# Tuning a minibinder against an AA9 monooxygenase

The target is an AA9 family lytic polysaccharide monooxygenase from Schizophyllaceae.

Target sequence: MFSFTVAFAAAFLASTAAAHGGVSSYIIGGQEYPGWEPYNSPTGQSSIERPYSEIMSATAATIHCNDNGAASGSQLTANVTAGSEITAKWKQWTHREGPVMVYMADCGGDCTSANSASLKWFKIDEAGLLSGTVGAGEWGNGIVVDTLEWTSTIPASLAPGNYMIRHELLAIHQANTPQFYPECAQLQVTGGGGAKPSGQYLVSFPGAYSASDPGININIYDASTAALTAYQVPGPAVWSG

Starting minibinder, 75 residues: QTKAEMKKALRKLYKEDKKRIRRRKKLIKLSIRLIKAAGAETVPGKRYKRILGRGKRALKATKKELREVKEALKQ

In silico complex, binder last:
Amino acid sequence: MFSFTVAFAAAFLASTAAAHGGVSSYIIGGQEYPGWEPYNSPTGQSSIERPYSEIMSATAATIHCNDNGAASGSQLTANVTAGSEITAKWKQWTHREGPVMVYMADCGGDCTSANSASLKWFKIDEAGLLSGTVGAGEWGNGIVVDTLEWTSTIPASLAPGNYMIRHELLAIHQANTPQFYPECAQLQVTGGGGAKPSGQYLVSFPGAYSASDPGININIYDASTAALTAYQVPGPAVWSG
Amino acid sequence: QTKAEMKKALRKLYKEDKKRIRRRKKLIKLSIRLIKAAGAETVPGKRYKRILGRGKRALKATKKELREVKEALKQ
């Protein structure tokens, strides 16, 4: 029987991680766009971010955009020029070990009415093991711990249209216990060129990740794994245009 | 009791600020290496330049806080 104190501390830590583990706002064109607040009433929240509240597994049915993948009742879309920057901001993020991954998907029309489970996603940015070893190195998620931000560039050649953007942190700080934190926002991309990703650059969520992927089912404390100086970030290669 | 609690909190903050300084110095060193490896004018290089600038400002602010904590512990 767990002591009341131990059970309370474990539940509190898990709840705190979920409460503070999501994108809380976006900077686009010098403007700050409020994100979704998962612990506030959903009534009256207007955000470009889709609702989220859960930690995901590699093959979760809703890993595309968290929760049930549905738009909020007051769902918004932000304009962004292809080739310009988007910065995701966190209020808090505490897990240093693991990759940052950023995907986009063509909504095929209005993103609010799109089924995010059926979209095809392409990766625009990633950062895995940046320095040192798997067991003692510097990671993309460590930059988020240190700065509470991640800035990516919308591919300059990307065809204009309505896109979902998906910021995902994969936490691997617990042996063989991967935790995925995906959050989506709705964008209308203007400018750009005529380029669209195809072939191996396009993936489905779920589908892109396997629970047995060596970058996902990983024990970073195992002696031989900890000594590695390379880490393969899950998912497809970055599409740069 | 209240004074003892304040000193305990200040000693905890002192340890936390020293840890933050180590982390911020590591982030600065990492950023410099990543800028060199990526090329300063590339998309990744520009990202690491931003991180470097923010890291330097954060280090300066944390060093200032640490000096204030040290002074408060003398009281």

Two binder helices meet a site that mixes acidic target residues (Glu85, Asp125, Glu138, Asp146, Glu149) with hydrophobic ones (Leu130, Ile143, Trp150). Every complex here is a model, and every outcome is predicted rather than measured.

Each round tests one binder mutation against the parent sequence, the best design so far. Only improvements are carried forward.

## Round 1: Glutamine in place of Arg50

Arg50, on helix 2, forms a salt bridge with target Glu85. Glutamine is predicted to leave this binder far less able to bind the target. The variant has no reliable modeled pose, but the loss suggests that a positive charge suits this acidic area.

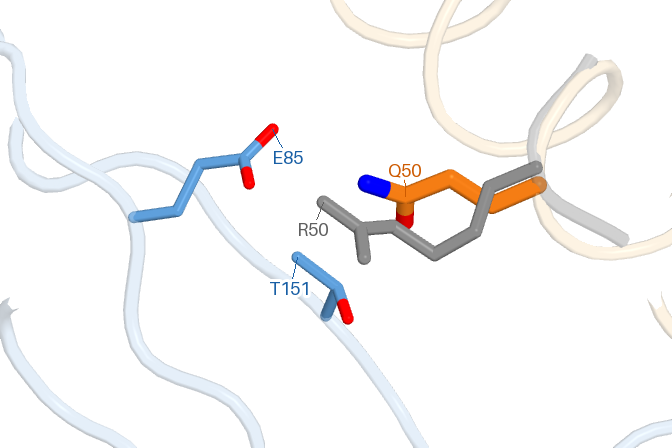
Glutamine (orange) in place of Arg50 (gray), overlaid on the parent's pose, with target Glu85 and Thr151 (blue). Here and below, any dashes link polar atoms that lie close in one sampled model; the description keeps to bonds found in a majority of the models.

## Round 2: Glutamine in place of Arg23

On helix 1, Arg23 pairs with target Glu138 and Asp146, while lying near the like-charged target Arg96. Consider glutamine here, which is expected to worsen binding greatly. No convincing complex emerges. The salt bridges probably outweigh any repulsion from Arg96.

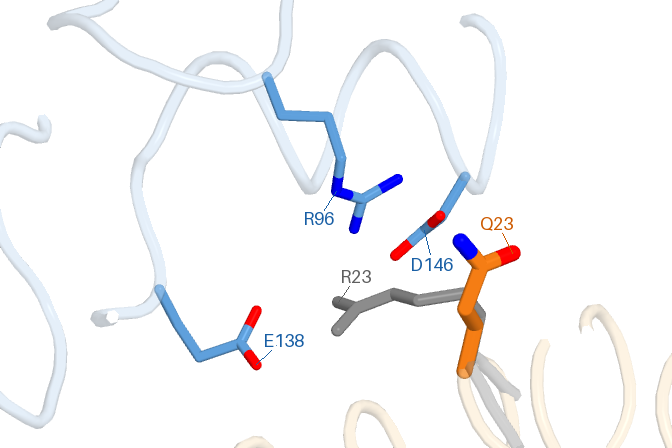
Glutamine in place of Arg23, overlaid on the parent's pose, with target Arg96, Glu138 and Asp146.

## Round 3: Leucine in place of Arg47

Arg47, on helix 2, forms a salt bridge with target Asp125 and rests against target Trp150. Following the mutation to leucine, the modeled complex is much less stable, and the binder's position is uncertain. Leucine could pack against a ring, but presumably lacks the necessary reach and charge.

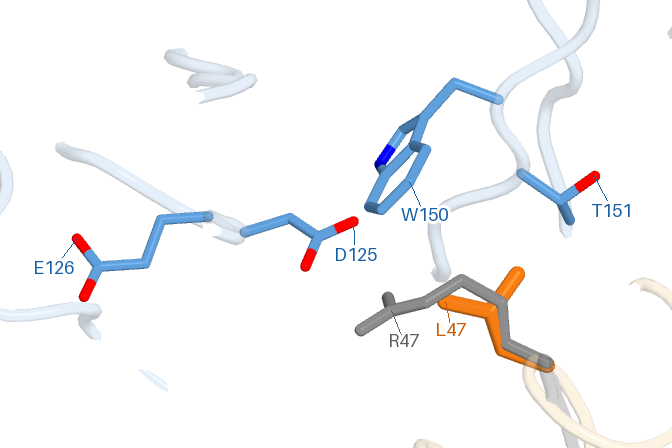
Leucine in place of Arg47, overlaid on the parent's pose, with target Asp125, Glu126, Trp150 and Thr151.

## Round 4: Tyrosine in place of Arg23

An aromatic ring now replaces the arginine that pairs with target Glu138 and Asp146. The variant is predicted to bind far less strongly and cannot be placed reliably. Apparently neither bulk nor neutral hydrogen bonding substitutes for the charge.

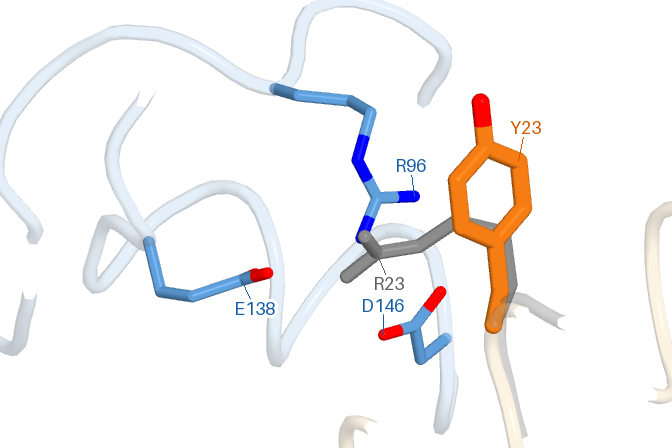
Tyrosine in place of Arg23, overlaid on the parent's pose, with target Arg96, Glu138 and Asp146.

## Round 5: Aspartate in place of Arg54

Arg54, on helix 2, lies against target Glu149 in a salt bridge. Aspartate is expected to leave the binder less able to bind. It puts a negative charge beside Glu149, and the repulsion likely outweighs a new bridge between binder Lys26 and target Glu138.

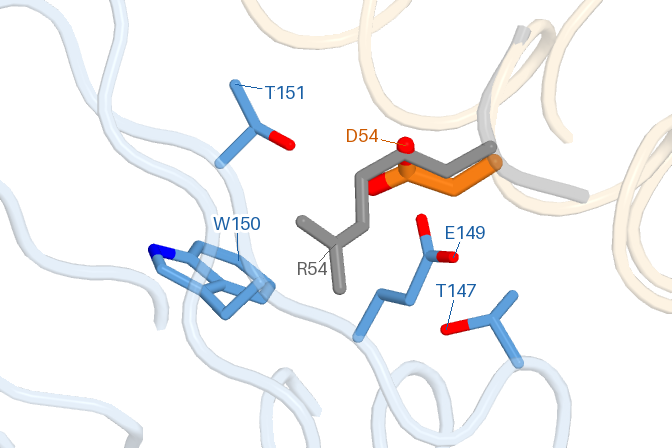
Aspartate in place of Arg54, with the parent overlaid on the new pose beside target Thr147, Glu149, Trp150 and Thr151.

## Round 6: Glutamine in place of Arg54

This mutation also removes the salt bridge to target Glu149. Consider the neutral glutamine, which is predicted to improve binding greatly. The binder shifts, and Gln54 nestles against target Thr147, Glu149, Trp150 and Thr151, hydrogen bonding to Thr147 and to the backbone of Glu149 and Thr151. An amide both donates and accepts hydrogen bonds, which probably suits this exposed strand backbone.

Elsewhere, binder Arg24 bonds to the backbone of target Asp146, Lys26 pairs with target Glu138, and Leu27 meets target Ile143. Binder Arg47 leaves target Trp150, and Arg50 leaves target Glu85. This variant becomes the parent sequence.

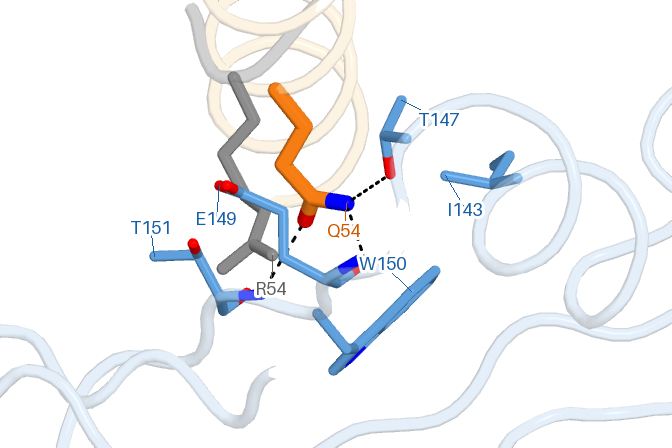
Glutamine in place of Arg54, with the previous parent overlaid on the new pose beside target Ile143, Thr147, Glu149, Trp150 and Thr151.

## Round 7: Leucine in place of Lys12

Lys12, on helix 1, has no lasting contact with the target. Following the mutation to leucine, the modeled complex is about equally stable. Leucine only grazes target Leu13, perhaps too lightly to matter.

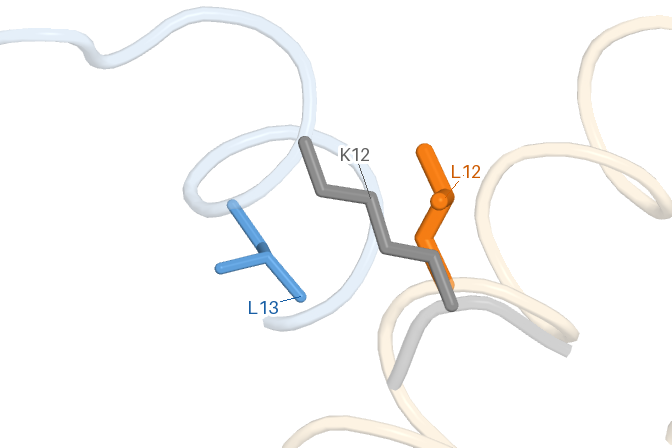
Leucine in place of Lys12, with target Leu13.

## Round 8: Valine in place of Arg24

Arg24, on helix 1, hydrogen bonds to the backbone of target Asp146. Valine is predicted to leave the binder better able to bind. Both Val24 and binder Arg23 now pack against Asp146, while binder Arg20 bonds to the backbone of target Val145 and Asp146. The compact side chain may let its neighbors settle against this target helix. Val24 joins Gln54 in the parent sequence.

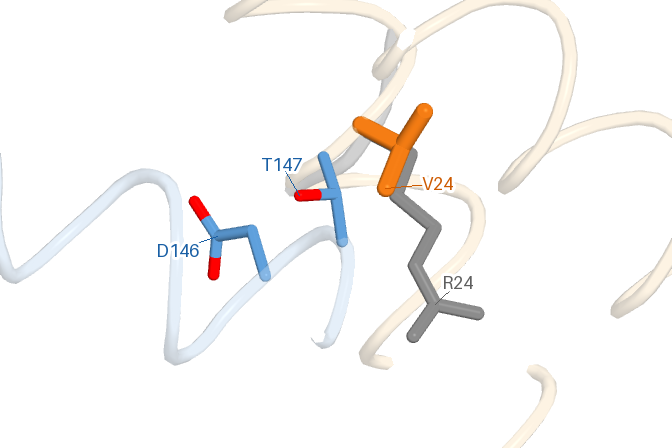
Valine in place of Arg24, with target Asp146 and Thr147.

## Round 9: Phenylalanine in place of Lys12

Binder Lys12 still lacks a steady partner. Consider phenylalanine, which tends to leave predicted binding alone. Its ring rests on target Leu13, but that hydrophobic contact seems to add little.

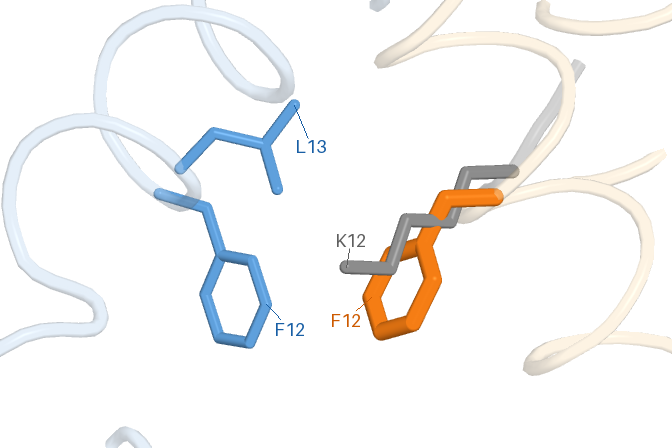
Phenylalanine in place of Lys12, with the target's Phe12 and Leu13.

## Round 10: Glycine in place of Ala40

Ala40 sits in a binder loop, clear of the target. Following the mutation to glycine, the computed complex is about as stable. Glycine makes no contact either, so extra flexibility seems tolerated here. A hydrogen bond from binder Glu68 to target Ser3 disappears without evident cost.

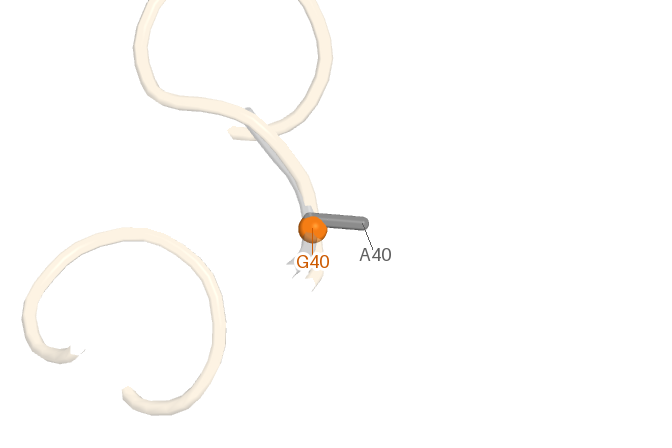
Glycine in place of Ala40, with no target residue near enough to draw.

## Round 11: Lysine in place of Arg20

Arg20, on helix 1, bonds to the backbone of target Val145 and Asp146 and leans on target Leu148. The lysine variant is predicted to bind about as strongly. Lysine merely brushes Asp146 and Leu148, while binder Arg23 loses its packing against Asp146 and Glu68 its bond to target Ser3. The contacts do not explain why this costs so little.

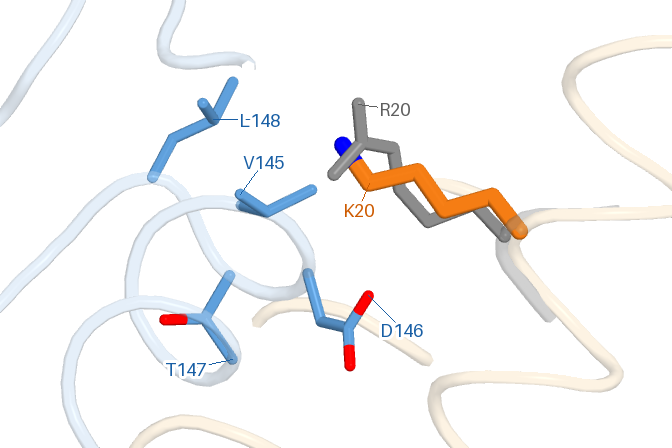
Lysine in place of Arg20, with target Val145, Asp146, Thr147 and Leu148.

## Round 12: Valine in place of Met6

Met6, early in helix 1, touches target Phe2. Valine is expected to leave the binder about as able to bind. It makes no steady contact, binder Ala9 and Leu10 leave target Ala10, and Leu10 also leaves Phe2. New packing between binder Leu13 and target Phe12 may compensate.

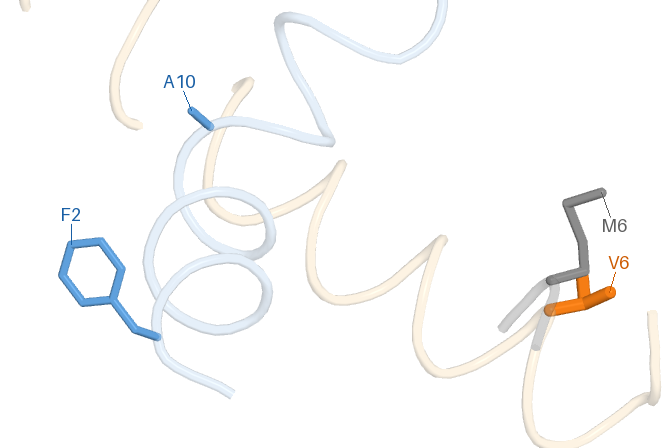
Valine in place of Met6, with target Phe2 and Ala10.

## Round 13: Leucine in place of Ala9

Binder Ala9, on helix 1, sits against target Ala10. Consider leucine, which leaves predicted binding essentially unchanged. It reaches target Ala14 as well, but binder Leu10 loses touch with Ala10, suggesting an even trade.

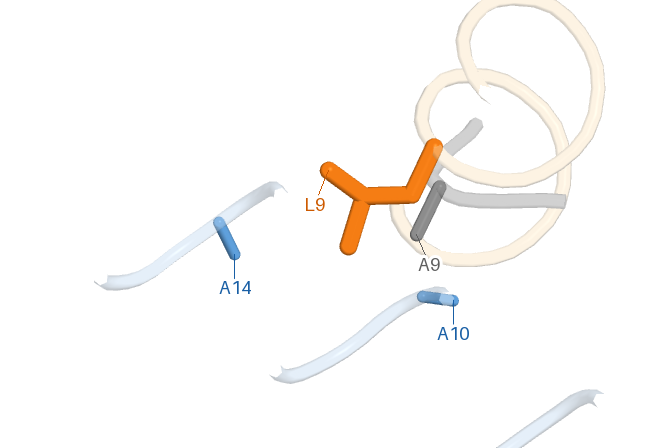
Leucine in place of binder Ala9, with target Ala10 and Ala14.

## Round 14: Tyrosine in place of Lys12

Tyrosine offers another ring where binder Lys12 has no regular contact. Following this mutation, the modeled complex is about equally stable. Tyrosine lies against target Leu13, and binder Met6 gains contact with target Ala10. As with phenylalanine, covering this leucine appears to bring little.

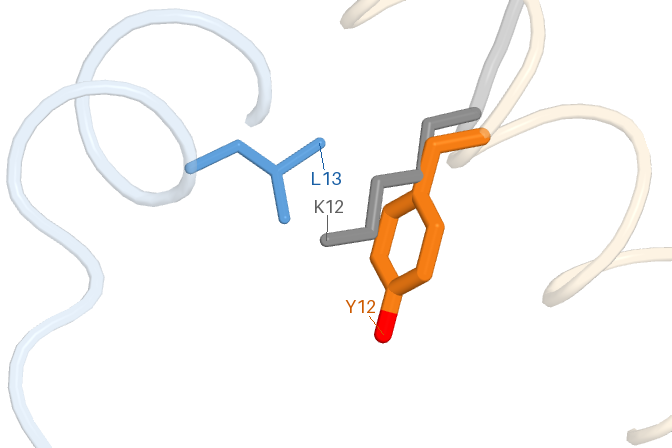
Tyrosine in place of Lys12, with target Leu13.

## Round 15: Tyrosine in place of Met6

Here a ring replaces the methionine that contacts target Phe2. The variant is expected to bind about as strongly. Tyrosine touches target Phe2 and Ala7, and binder Leu13 takes over from Ala9 against target Ala10. Binder Leu10 loses target Phe2, and Glu68 loses target Ser3. This region seems to accept several packing arrangements.

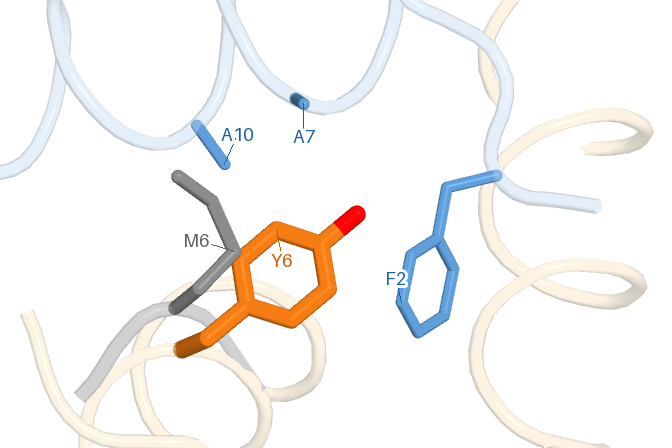
Tyrosine in place of Met6, with target Phe2, Ala7 and Ala10.

## Round 16: Glutamine in place of Arg50

In the current parent sequence, Arg50 pairs with target Asp125, bonds to the backbone of target Thr151, and lies along Thr151 and Ser152. Glutamine is predicted to leave the binder less able to bind. It offers only a hydrogen bond to target Thr153, while binder Arg47 loses its bond to the backbone of target Glu126, and Gln54 its bond to target Thr147. As in round 1, the charge probably matters, although its partner has changed.

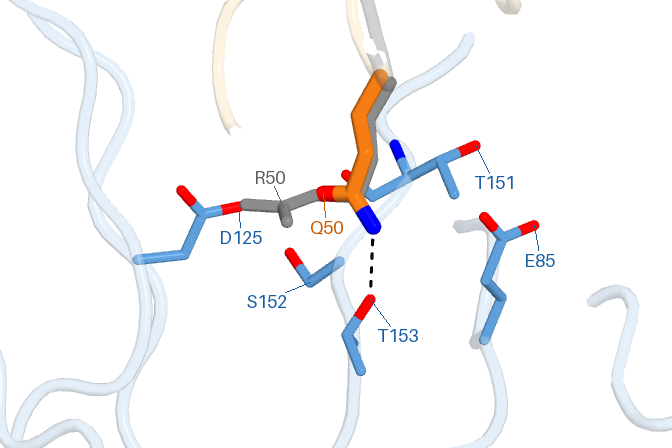
Glutamine in place of Arg50, with target Glu85, Asp125, Thr151, Ser152 and Thr153.

## Round 17: Serine in place of Ala40

This binder loop position has no target partner. Consider serine, which tends to leave computed binding alone. It also stays clear of the target, which likely explains the tolerance, although binder Glu68 again loses its bond to target Ser3.

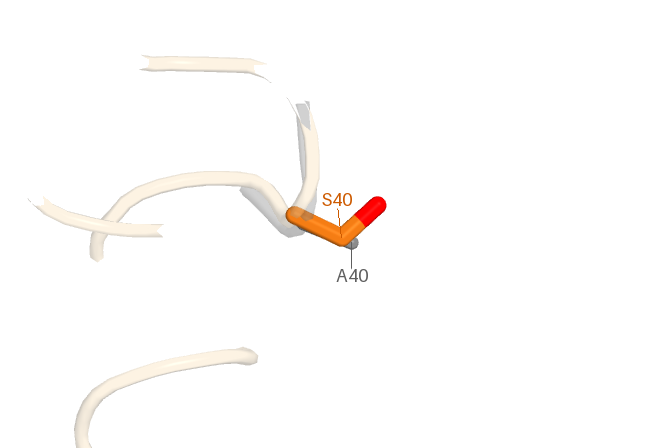
Serine in place of Ala40, with no target residue near enough to draw.

## Round 18: Lysine in place of Gly55

Gly55, on helix 2, just skims target Thr147. Following the mutation to lysine, the modeled complex is far less stable. Lysine forms a salt bridge with target Glu138, and binder Arg23, Leu34 and Tyr48 gain contacts with target Arg96, Ser131 and the Leu130 backbone, respectively. However, binder Arg23 and Val24 stop packing against target Asp146, and Leu27 leaves target Ile143. The long side chain probably disrupts a close fit that a new salt bridge cannot replace.

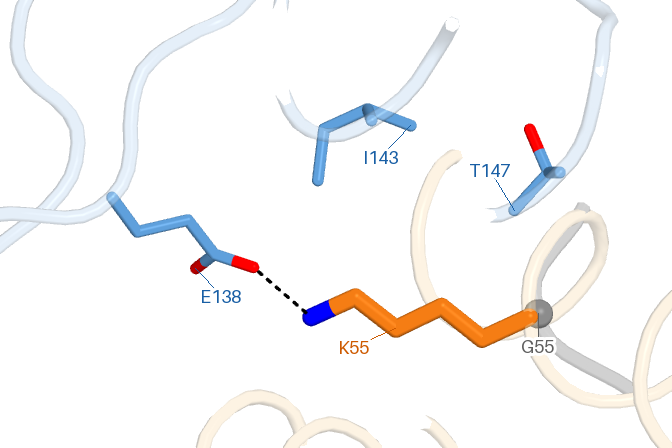
Lysine in place of Gly55, with target Glu138, Ile143 and Thr147.

## What the target favors

The best design carries glutamine in place of Arg54 and valine in place of Arg24, and is predicted to bind far better than the start.

Final sequence: QTKAEMKKALRKLYKEDKKRIRRVKKLIKLSIRLIKAAGAETVPGKRYKRILGQGKRALKATKKELREVKEALKQ

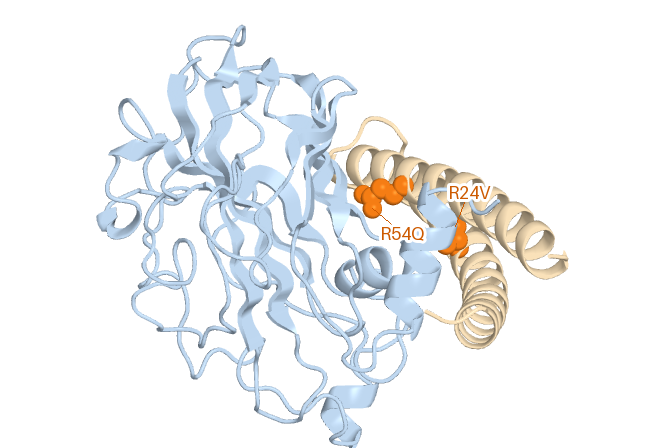
The final complex, with the target pale blue, the binder pale orange, and the changed side chains Val24 and Gln54 as orange spheres.

The predictions favor a neutral amide at binder position 54, bonding to the target strand from Glu149 to Thr151, and a compact valine at 24 against target Asp146. They favor arginine at 23, 47 and 50, near the target's acidic residues, though 23 and 47 are tested only in the starting design. Binder Leu27 and Ile51 cover target Ile143 in the model, but neither is varied.

Binder positions 6, 9, 12 and 40 tolerate the mutations tried without gain, and position 20 accepts lysine. The predictions argue against removing the charge at 23, 47 or 50, putting an acid at 54, or crowding position 55 with a long side chain such as lysine.